Minibinder mutations against an iron-sulfur cluster assembly protein

An arginine stood among valines and alanines on the strands of the binding site, with charged loops to either side. The target was an iron-sulfur cluster assembly protein from Planktomarina temperata, possibly a single domain of it, and the binder was an 87-residue design with three helices. All structures and binding effects here were computed, not measured.

Target sequence: MPIDRSDILAALARLQLPDGGDLVSRDFIRAVVVEGEAVRFVIEAPTPEIALKLADIRAAAEQIVMQLDGVSSVTAVVTAHEQKAAPPNLKVGGHPKPQDGPLKVPGVNRVVAIASGKGGGG

Starting binder: GGAKAYLRLAQMMQLMMFQMPIMRYIRRMKDIERLEEELEDLKEDLKKSKSKMLRMVLRGIIRSLKREIRMLRFRRRLRRRARRRNQ

Modelled complex:
Amino acid sequence: MPIDRSDILAALARLQLPDGGDLVSRDFIRAVVVEGEAVRFVIEAPTPEIALKLADIRAAAEQIVMQLDGVSSVTAVVTAHEQKAAPPNLKVGGHPKPQDGPLKVPGVNRVVAIASGKGGGG
Amino acid sequence: GGAKAYLRLAQMMQLMMFQMPIMRYIRRMKDIERLEEELEDLKEDLKKSKSKMLRMVLRGIIRSLKREIRMLRFRRRLRRRARRRNQ
Repeated sequence: MPIDRSDILAALARLQLPDGGDLVSRDFIRAVVVEGEAVRFVIEAPTPEIALKLADIRAAAEQIVMQLDGVSSVTAVVTAHEQKAAPPNLKVGGHPKPQDGPLKVPGVNRVVAIASGKGGGG
Repeated sequence: GGAKAYLRLAQMMQLMMFQMPIMRYIRRMKDIERLEEELEDLKEDLKKSKSKMLRMVLRGIIRSLKREIRMLRFRRRLRRRARRRNQ
């Protein structure tokens, strides 16, 4: 069975947000498109403040959809209604100094809740 | 002045990169029923969307879907006519 929108939404609904609810129940999911094994969607935050908090959630959402059978790539974009965020950080990217350190602690298996449901058998 | 414009340009580029593969895929899809389902889903998403750039992207995708569905329906009618003539 090819994967469809409802499968993707069901998977996204399993990702609980820190403030309660999920991306689907909070009605943040837009523009879900399935292109064979590629999935794309937009997360539209109601404010720029919420969009900033969703950066880590975007990555987790991509991972949970990637685990669905028949999905080989996932792209999620976060957008917000008119952003008044701080000045942009144009210095993104190619500066690999560890001054800010890694975004996550090494050994990033903290999202193993899904895997440990199996008892770690791999 | 430039910080706000730069953020909007970056967001626009992200959304354009988002939509371009979708446009290519729509032209390769042959399943009219699946395209019609996606069209209706995206129409509902457009109603809910508040970002001007997201709405622009969704309208573009919806336009492409409508055009492709129309073309596929036309081709299906031609094939059905050809089969009836061969009987």

That arginine was the target's Arg40. Each mutant was made from the baseline, the best design up to that point, and compared with it.

1. Met12Ala/Tyr25Met was flagged down in predicted affinity, and the starting design remained the baseline. Both positions lay in helix 1, where residue 12 had no steady hold on the target. Tyr25 had rested against the target's Glu35, and methionine kept that contact while adding Val33. These contacts did not explain the decline.

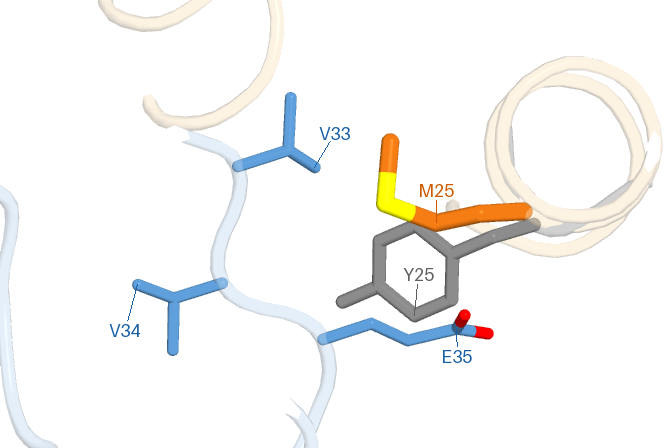
Tyr25Met near the target's Val33, Val34 and Glu35, with the old side chain in gray, the new one in orange and target residues in blue. Here and below, any dashes link polar atoms that lie close in one sampled model; the text goes by what most predictions agree on, which may be fewer bonds.

2. Against the baseline, Arg34Met/Lys48Ala/Ser51Gly likely tied on binding and was not kept. In helix 2, residue 34 lost only a glancing contact, while Ala48 gave up a salt bridge to the target's Asp27. Backbone hydrogen bonds from residue 48 and loop residue 51 to the target's Arg30 and Glu44 survived, plausibly because they need no particular side chain.

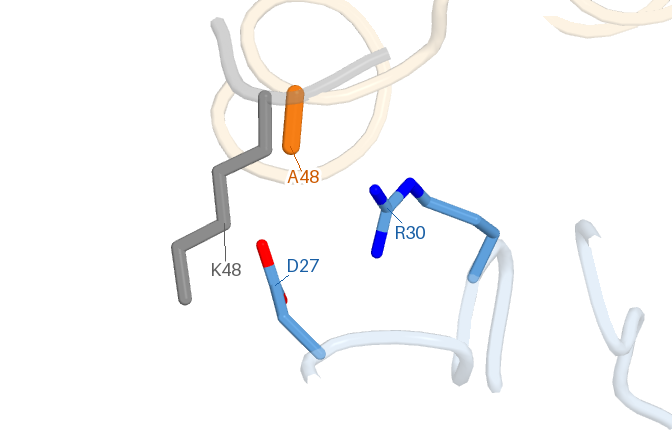
Lys48Ala beside the target's Asp27 and Arg30.

3. The Pro21Gln/Lys52Leu mutant looked like an improvement in predicted binding and became the baseline. In helix 1, Pro21 had only leaned on the target's Arg40, whereas glutamine also hydrogen-bonded to it. Residue 52, in helix 3, stayed off the target. Removing a proline may have steadied helix 1, though neither mutation was tested alone.

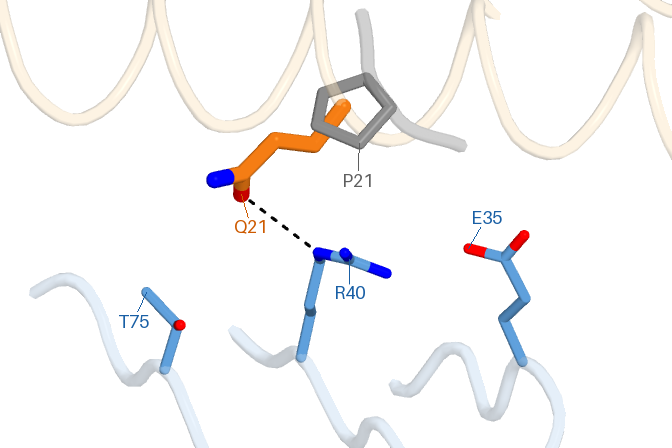
Pro21Gln with the target's Glu35, Arg40 and Thr75.

4. Built from the new baseline, Phe18Met/Arg83Asp was predicted to be the weaker binder and was dropped. Phe18, in helix 1, had covered the target's Ala31, Arg40, Phe41 and Val42. Methionine reached Val77 but left Ala31 and Phe41, so a ring may have suited this largely nonpolar patch somewhat better. Residue 83, in helix 3, made no lasting contact.

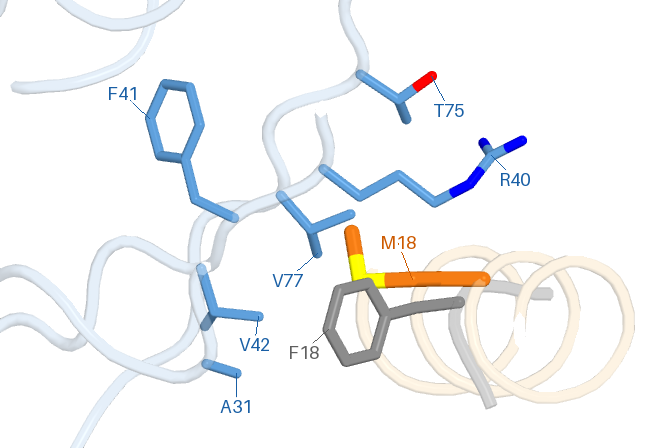
Phe18Met among the target's Ala31, Arg40, Phe41, Val42 and Val77.

5. For Gln14Glu/Tyr25Met, the interface was predicted to bind better, and both helix 1 mutations were carried forward. Residue 14 traded contact with the target's Val77 for a salt bridge to its Arg58. Met25 spread beyond the target's Val33 and Glu35 to Val34, Ala38 and Arg40, as a flexible nonpolar chain can. Tyr25Met had also been in mutant 1, so its effect may have depended on the accompanying changes.

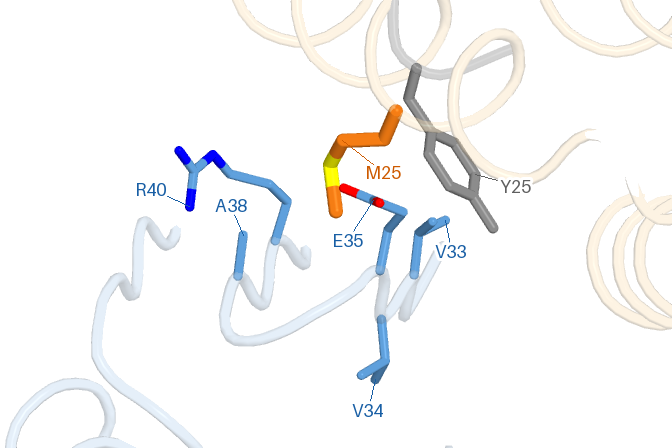
Tyr25Met with the target's Val33, Val34, Glu35, Ala38 and Arg40.

6. With Arg28Trp/Asp41Gln/Leu54Ile introduced, the modelled complex was far weaker, and the baseline stood. Trp28, in helix 1, lost arginine's salt bridge to the target's Glu35, while Gln41, in helix 2, hydrogen-bonded to the target's Arg5. In helix 3, the β-branched Ile54 kept the target's Val42 and Thr79 but no longer reached Arg30 or Glu44. The whole binder also shifted, leaving the cause uncertain.

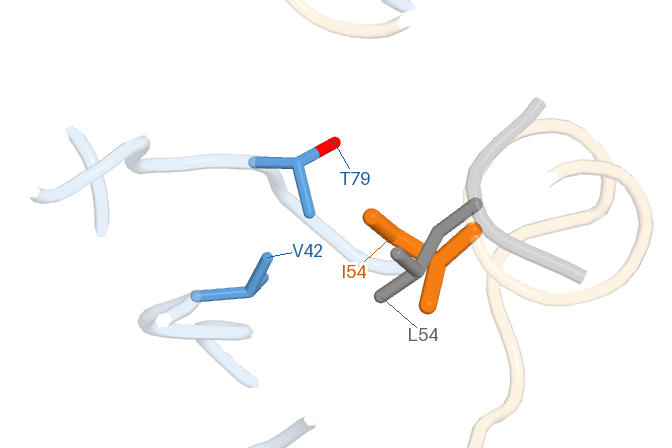
Leu54Ile near the target's Val42 and Thr79.

7. Leu15Gln/Phe18Met was flagged down in predicted affinity and set aside. In helix 1, Leu15 had rested on the target's Val77, which the polar glutamine only grazed. Met18 moved off the target's Ala31, Phe41 and Val42 toward Thr75 and Ala76. Thinner nonpolar coverage of the strands was a plausible cause.

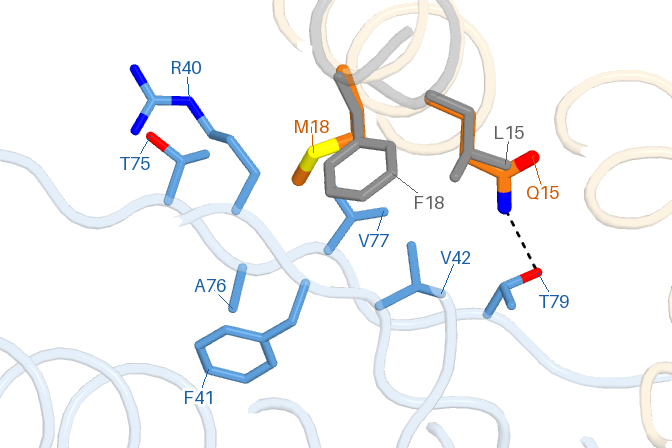
Leu15Gln and Phe18Met with the target's Arg40, Phe41, Val42, Thr75, Ala76 and Val77.

8. Against the baseline, Met25Gln/Arg55Phe likely lost on binding by a wide margin and was dropped. Gln25 hydrogen-bonded to the target's Arg40 but gave up Val33, Val34 and Ala38, and the binder settled differently. Residue 55, in helix 3, never engaged the target. A polar amide seemed a poor substitute for methionine against those nonpolar residues.

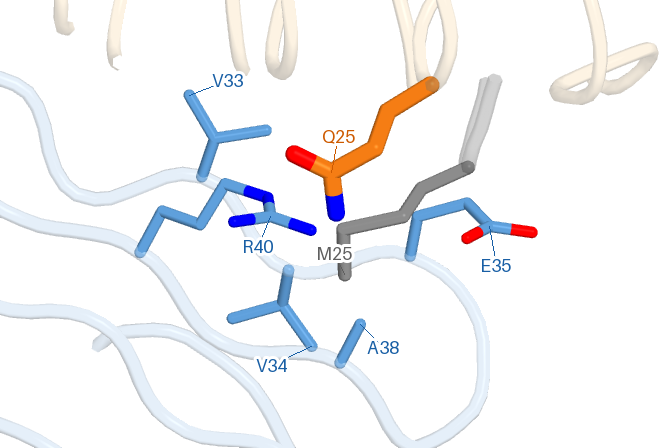
Met25Gln with the target's Val33, Val34, Glu35, Ala38 and Arg40.

9. The Gln21Asn/Met53Phe mutant looked like a wash in predicted binding and was not kept. The shorter Asn21 touched the target's Arg40 without hydrogen-bonding to it, and residue 53, in helix 3, stayed clear of the interface. The tie suggested that glutamine's hydrogen bond contributed little.

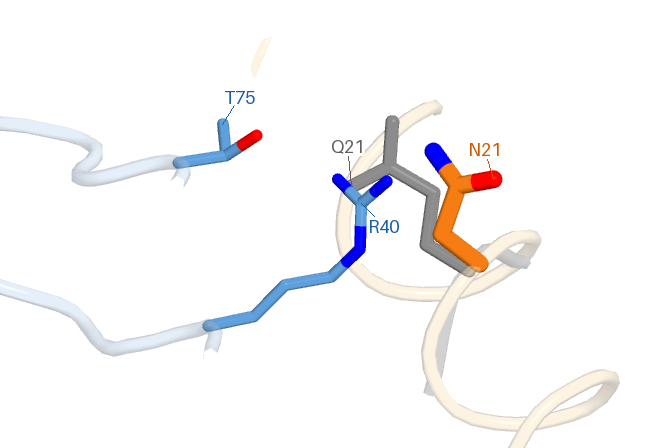
Gln21Asn beside the target's Arg40 and Thr75.

10. Built from the baseline, Ile22Val/Asp45Gly/Ser49Lys was predicted to be much the weaker binder and was discarded. Asp45, in helix 2, had formed a salt bridge with the target's Arg5, touched Arg30 and hydrogen-bonded to the backbone of Ala31. Glycine did none of this and also tends to loosen helices, making it the main suspect. Val22, in helix 1, kept the target's Val33 but lost Arg40, while Lys49, in the loop, reached the target's His81.

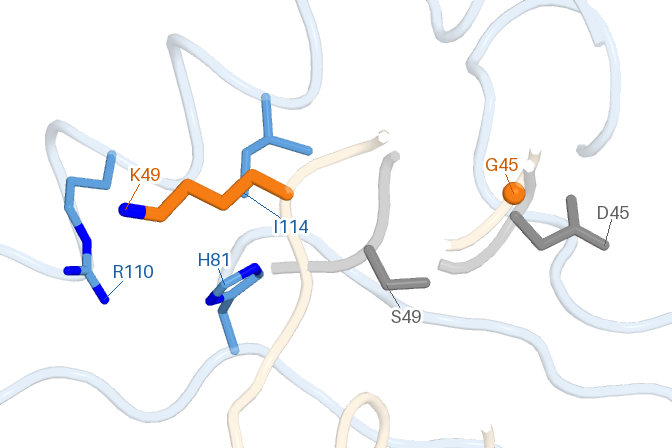
Asp45Gly and Ser49Lys, with the target's His81, Arg110 and Ile114.

11. For Gln21Lys/Ile22Ala/Arg28Lys, the interface was predicted to bind about the same, and the baseline stayed. Lys21 put a positive charge beside the target's Arg40, Ala22 only brushed the target's Val33, and Lys28 touched the target's Glu35 without a salt bridge. The contacts pointed to a loss that did not appear, so these helix 1 positions seemed tolerant.

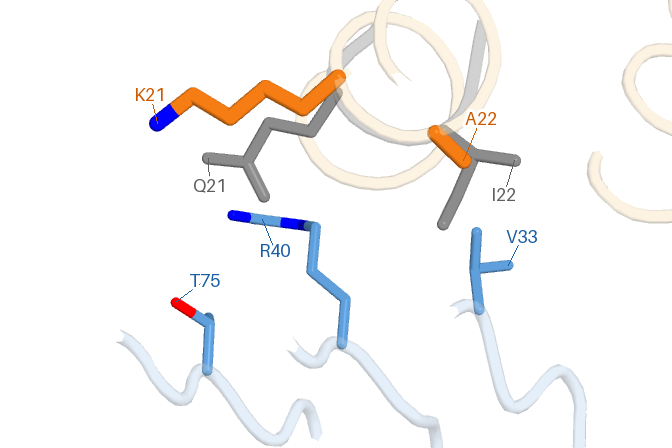
Gln21Lys and Ile22Ala near the target's Val33, Arg40 and Thr75.

12. With Leu7Gln/Glu38Leu/Lys50Arg introduced, the modelled complex was tighter, and this became the baseline. In helix 2, Glu38 had only skimmed the target's Val32 and Val33, whereas leucine settled against Val33. In the loop, Arg50 kept lysine's backbone hydrogen bond to the target's Glu44 and its contact with His81. Residue 7, in helix 1, remained off the target. Pairing leucine with valine was the clearest explanation, though it was not isolated.

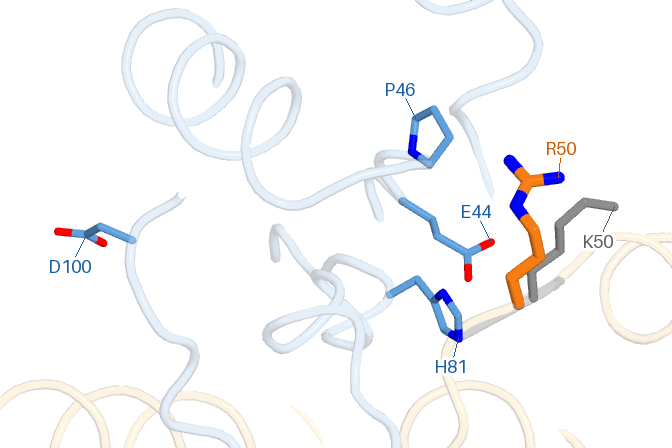
Lys50Arg with the target's Glu44, Pro46 and His81.

13. Met29Tyr/Ser51Trp was flagged sharply down in predicted affinity and dropped. In helix 1, Tyr29 lost methionine's contact with the target's Glu35. Trp51 kept the backbone bond to the target's Glu44, added one to Ala45, and spread along Ala80 to Gln83. Meanwhile the binder's Gln11 and Leu54 lost their holds on the target's Val78 and Thr79, respectively, so the bulky ring may have displaced better contacts.

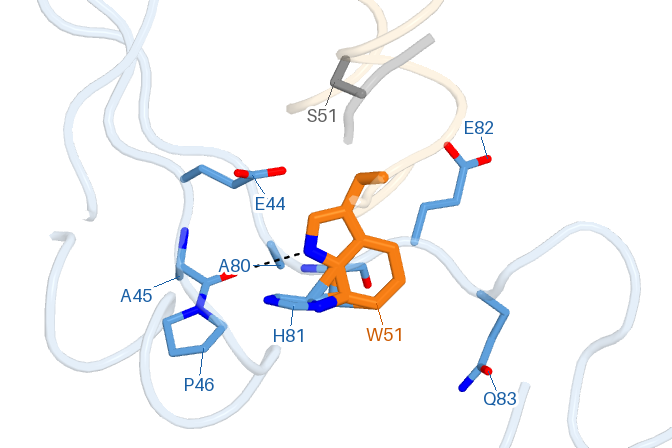
Ser51Trp with the target's Glu44, Ala45, Ala80, His81, Glu82 and Gln83.

14. Against the baseline, Met25Phe/Arg34Pro/Asp45His likely lost heavily on binding and was not kept. The rigid Phe25 retained only the target's Val33 and Glu35. Pro34 removed a hydrogen bond to the backbone of the target's Val34 and could have distorted helix 2. His45 still met the target's Arg30 and Ala31 but lacked the salt bridge to Arg5. Any of these could have contributed.

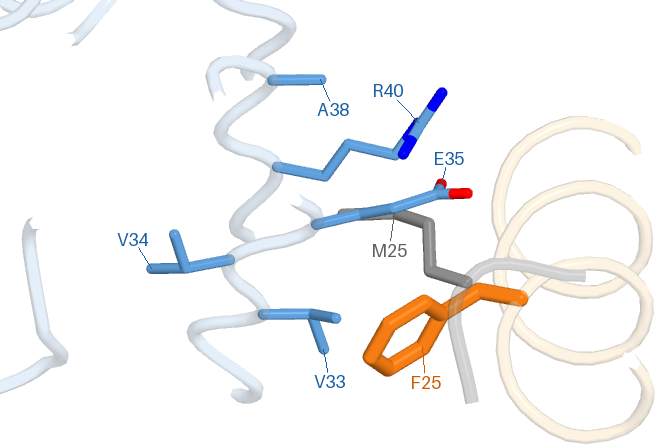
Met25Phe with the target's Val33, Val34, Glu35, Ala38 and Arg40.

15. The Lys4Phe/Met12Ala/Phe18Met mutant looked like a wash in predicted binding, leaving the baseline unchanged. Residues 4 and 12, in helix 1, stayed away from the target. Met18 exchanged the target's Ala31 and Val42 for Thr75 and Ala76 but kept Phe41. The binder's Leu15 picked up Val42 on the target, which may have compensated. Evidently the ring at position 18 was not always needed.

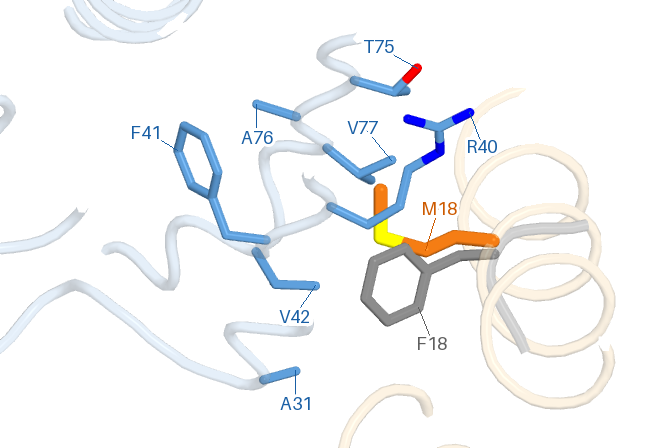
Phe18Met among the target's Ala31, Arg40, Phe41, Val42, Thr75, Ala76 and Val77.

16. Built from the baseline, Phe18Trp/Arg34Asp/Leu38Ile was predicted to be much the weaker binder and was discarded. Trp18 kept all of phenylalanine's contacts and added a hydrogen bond to the backbone of the target's Phe41, and Ile38 still met the target's Val33. Asp34 lost the backbone bond to the target's Val34, and the binder's Gln11 left the target's Val78 and Thr79. Losing Arg34 may have mattered, but these changes did not clearly explain so large a drop.

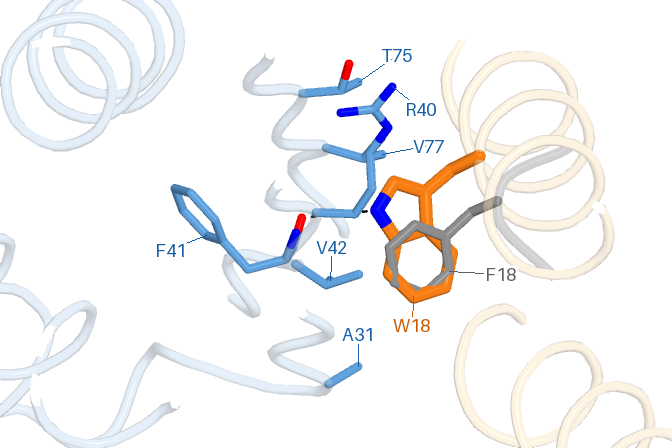
Phe18Trp among the target's Ala31, Arg40, Phe41, Val42 and Val77.

17. For Met25Phe/Arg50Tyr, the interface was predicted to bind worse, and the baseline stood. Tyr50 kept the backbone bond to the target's Glu44, added one to His81 and reached Pro46. Phe25 again missed the target's Val34, Ala38 and Arg40, and the binder's Arg28 and Met29 came away from the target's Glu35. The losses around position 25 seemed to outweigh the new loop contacts.

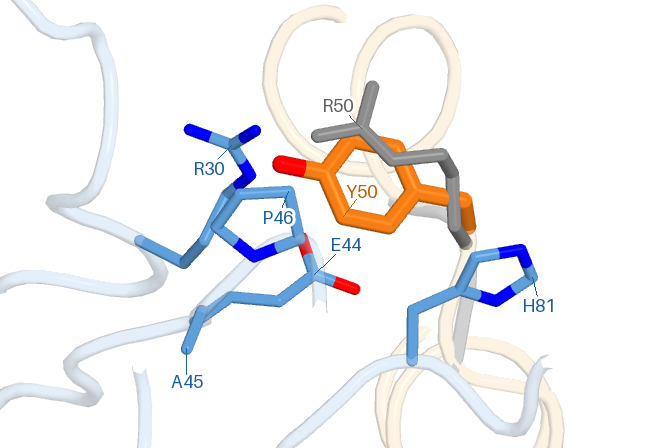
Arg50Tyr with the target's Arg30, Glu44, Pro46 and His81.

18. With Leu15Ile/Phe18His introduced, the modelled complex was about as tight as before, and neither mutation was kept. Residue 15 moved from the target's Val77 to Thr79. His18 left the target's Ala31 and Val42 but hydrogen-bonded to Arg40 and the backbone of Phe41. Those polar bonds may have offset the lost nonpolar contact.

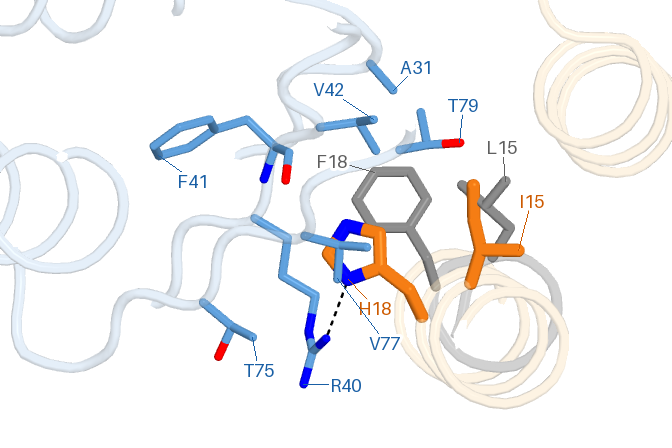
Leu15Ile and Phe18His with the target's Ala31, Arg40, Phe41, Val42, Val77 and Thr79.

19. Gly2Asn/Met25Tyr was flagged down in predicted affinity and dropped. Residue 2, in helix 1, did not reach the target. Tyr25 touched the target's Val33 and Glu35 and hydrogen-bonded to the backbone of Val34, but lost Ala38 and Arg40. In this baseline, a ring again seemed to follow the surface less closely than methionine.

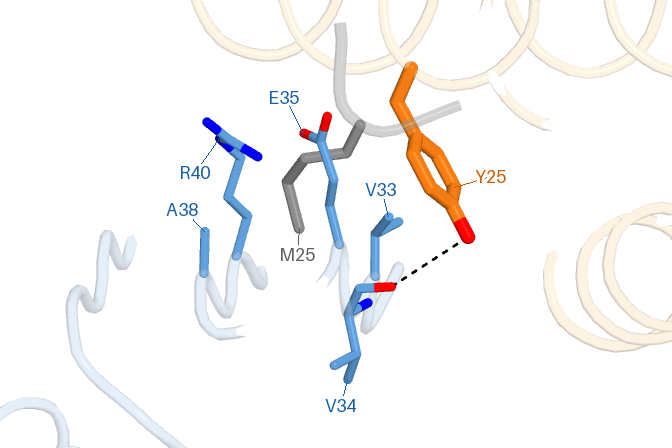
Met25Tyr with the target's Val33, Val34, Glu35, Ala38 and Arg40.

The best design overall was mutant 12, carrying Leu7Gln/Gln14Glu/Pro21Gln/Tyr25Met/Glu38Leu/Lys50Arg/Lys52Leu. It was predicted to bind far better than the start, with a confidently modelled interface. In that model, the binder's Glu14 and Gln21 simply rested on the target's Val77 and Arg40, without their earlier polar bonds.

Final binder: GGAKAYQRLAQMMELMMFQMQIMRMIRRMKDIERLEELLEDLKEDLKKSRSLMLRMVLRGIIRSLKREIRMLRFRRRLRRRARRRNQ

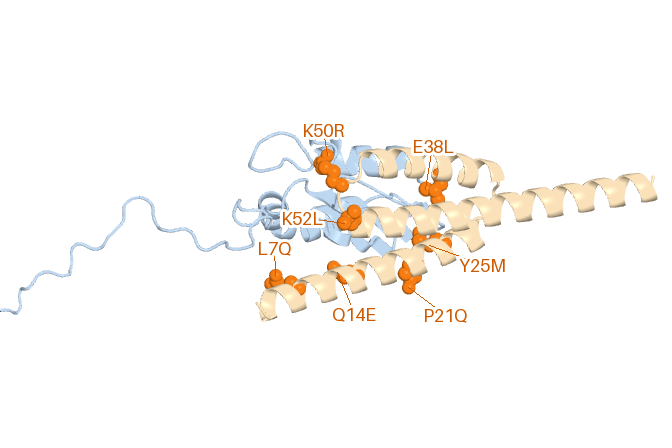
The final complex, with the target in pale blue, the binder in pale orange and side chains that differ from the start as orange spheres.

The predictions favored a nonpolar center laid across the target's strands. On the binder, that meant a flexible methionine at 25 reaching from the target's Val33 to Arg40, leucine at 38 against its Val33, and leucine at 54 over its Val42 and Thr79. Phenylalanine at 18 suited the patch around the target's Phe41, although histidine tied, as did methionine in one combination. Around this center, the predictions favored the binder's Asp45 paired with the target's Arg5, Arg34 bonded to the backbone of the target's Val34, and a small residue at 51 in the loop that held the target's Glu44. Binder positions 21, 22 and 48 appeared more forgiving.

The predictions argued against replacing the binder's Met25 with a ring or an amide, removing the charge at 45, putting proline or an acid at 34, or placing tryptophan at 18 or 51. Because mutations always came in groups, each of these preferences remained an inference. Extra contacts from a larger side chain often failed to improve predicted binding when established contacts were lost elsewhere.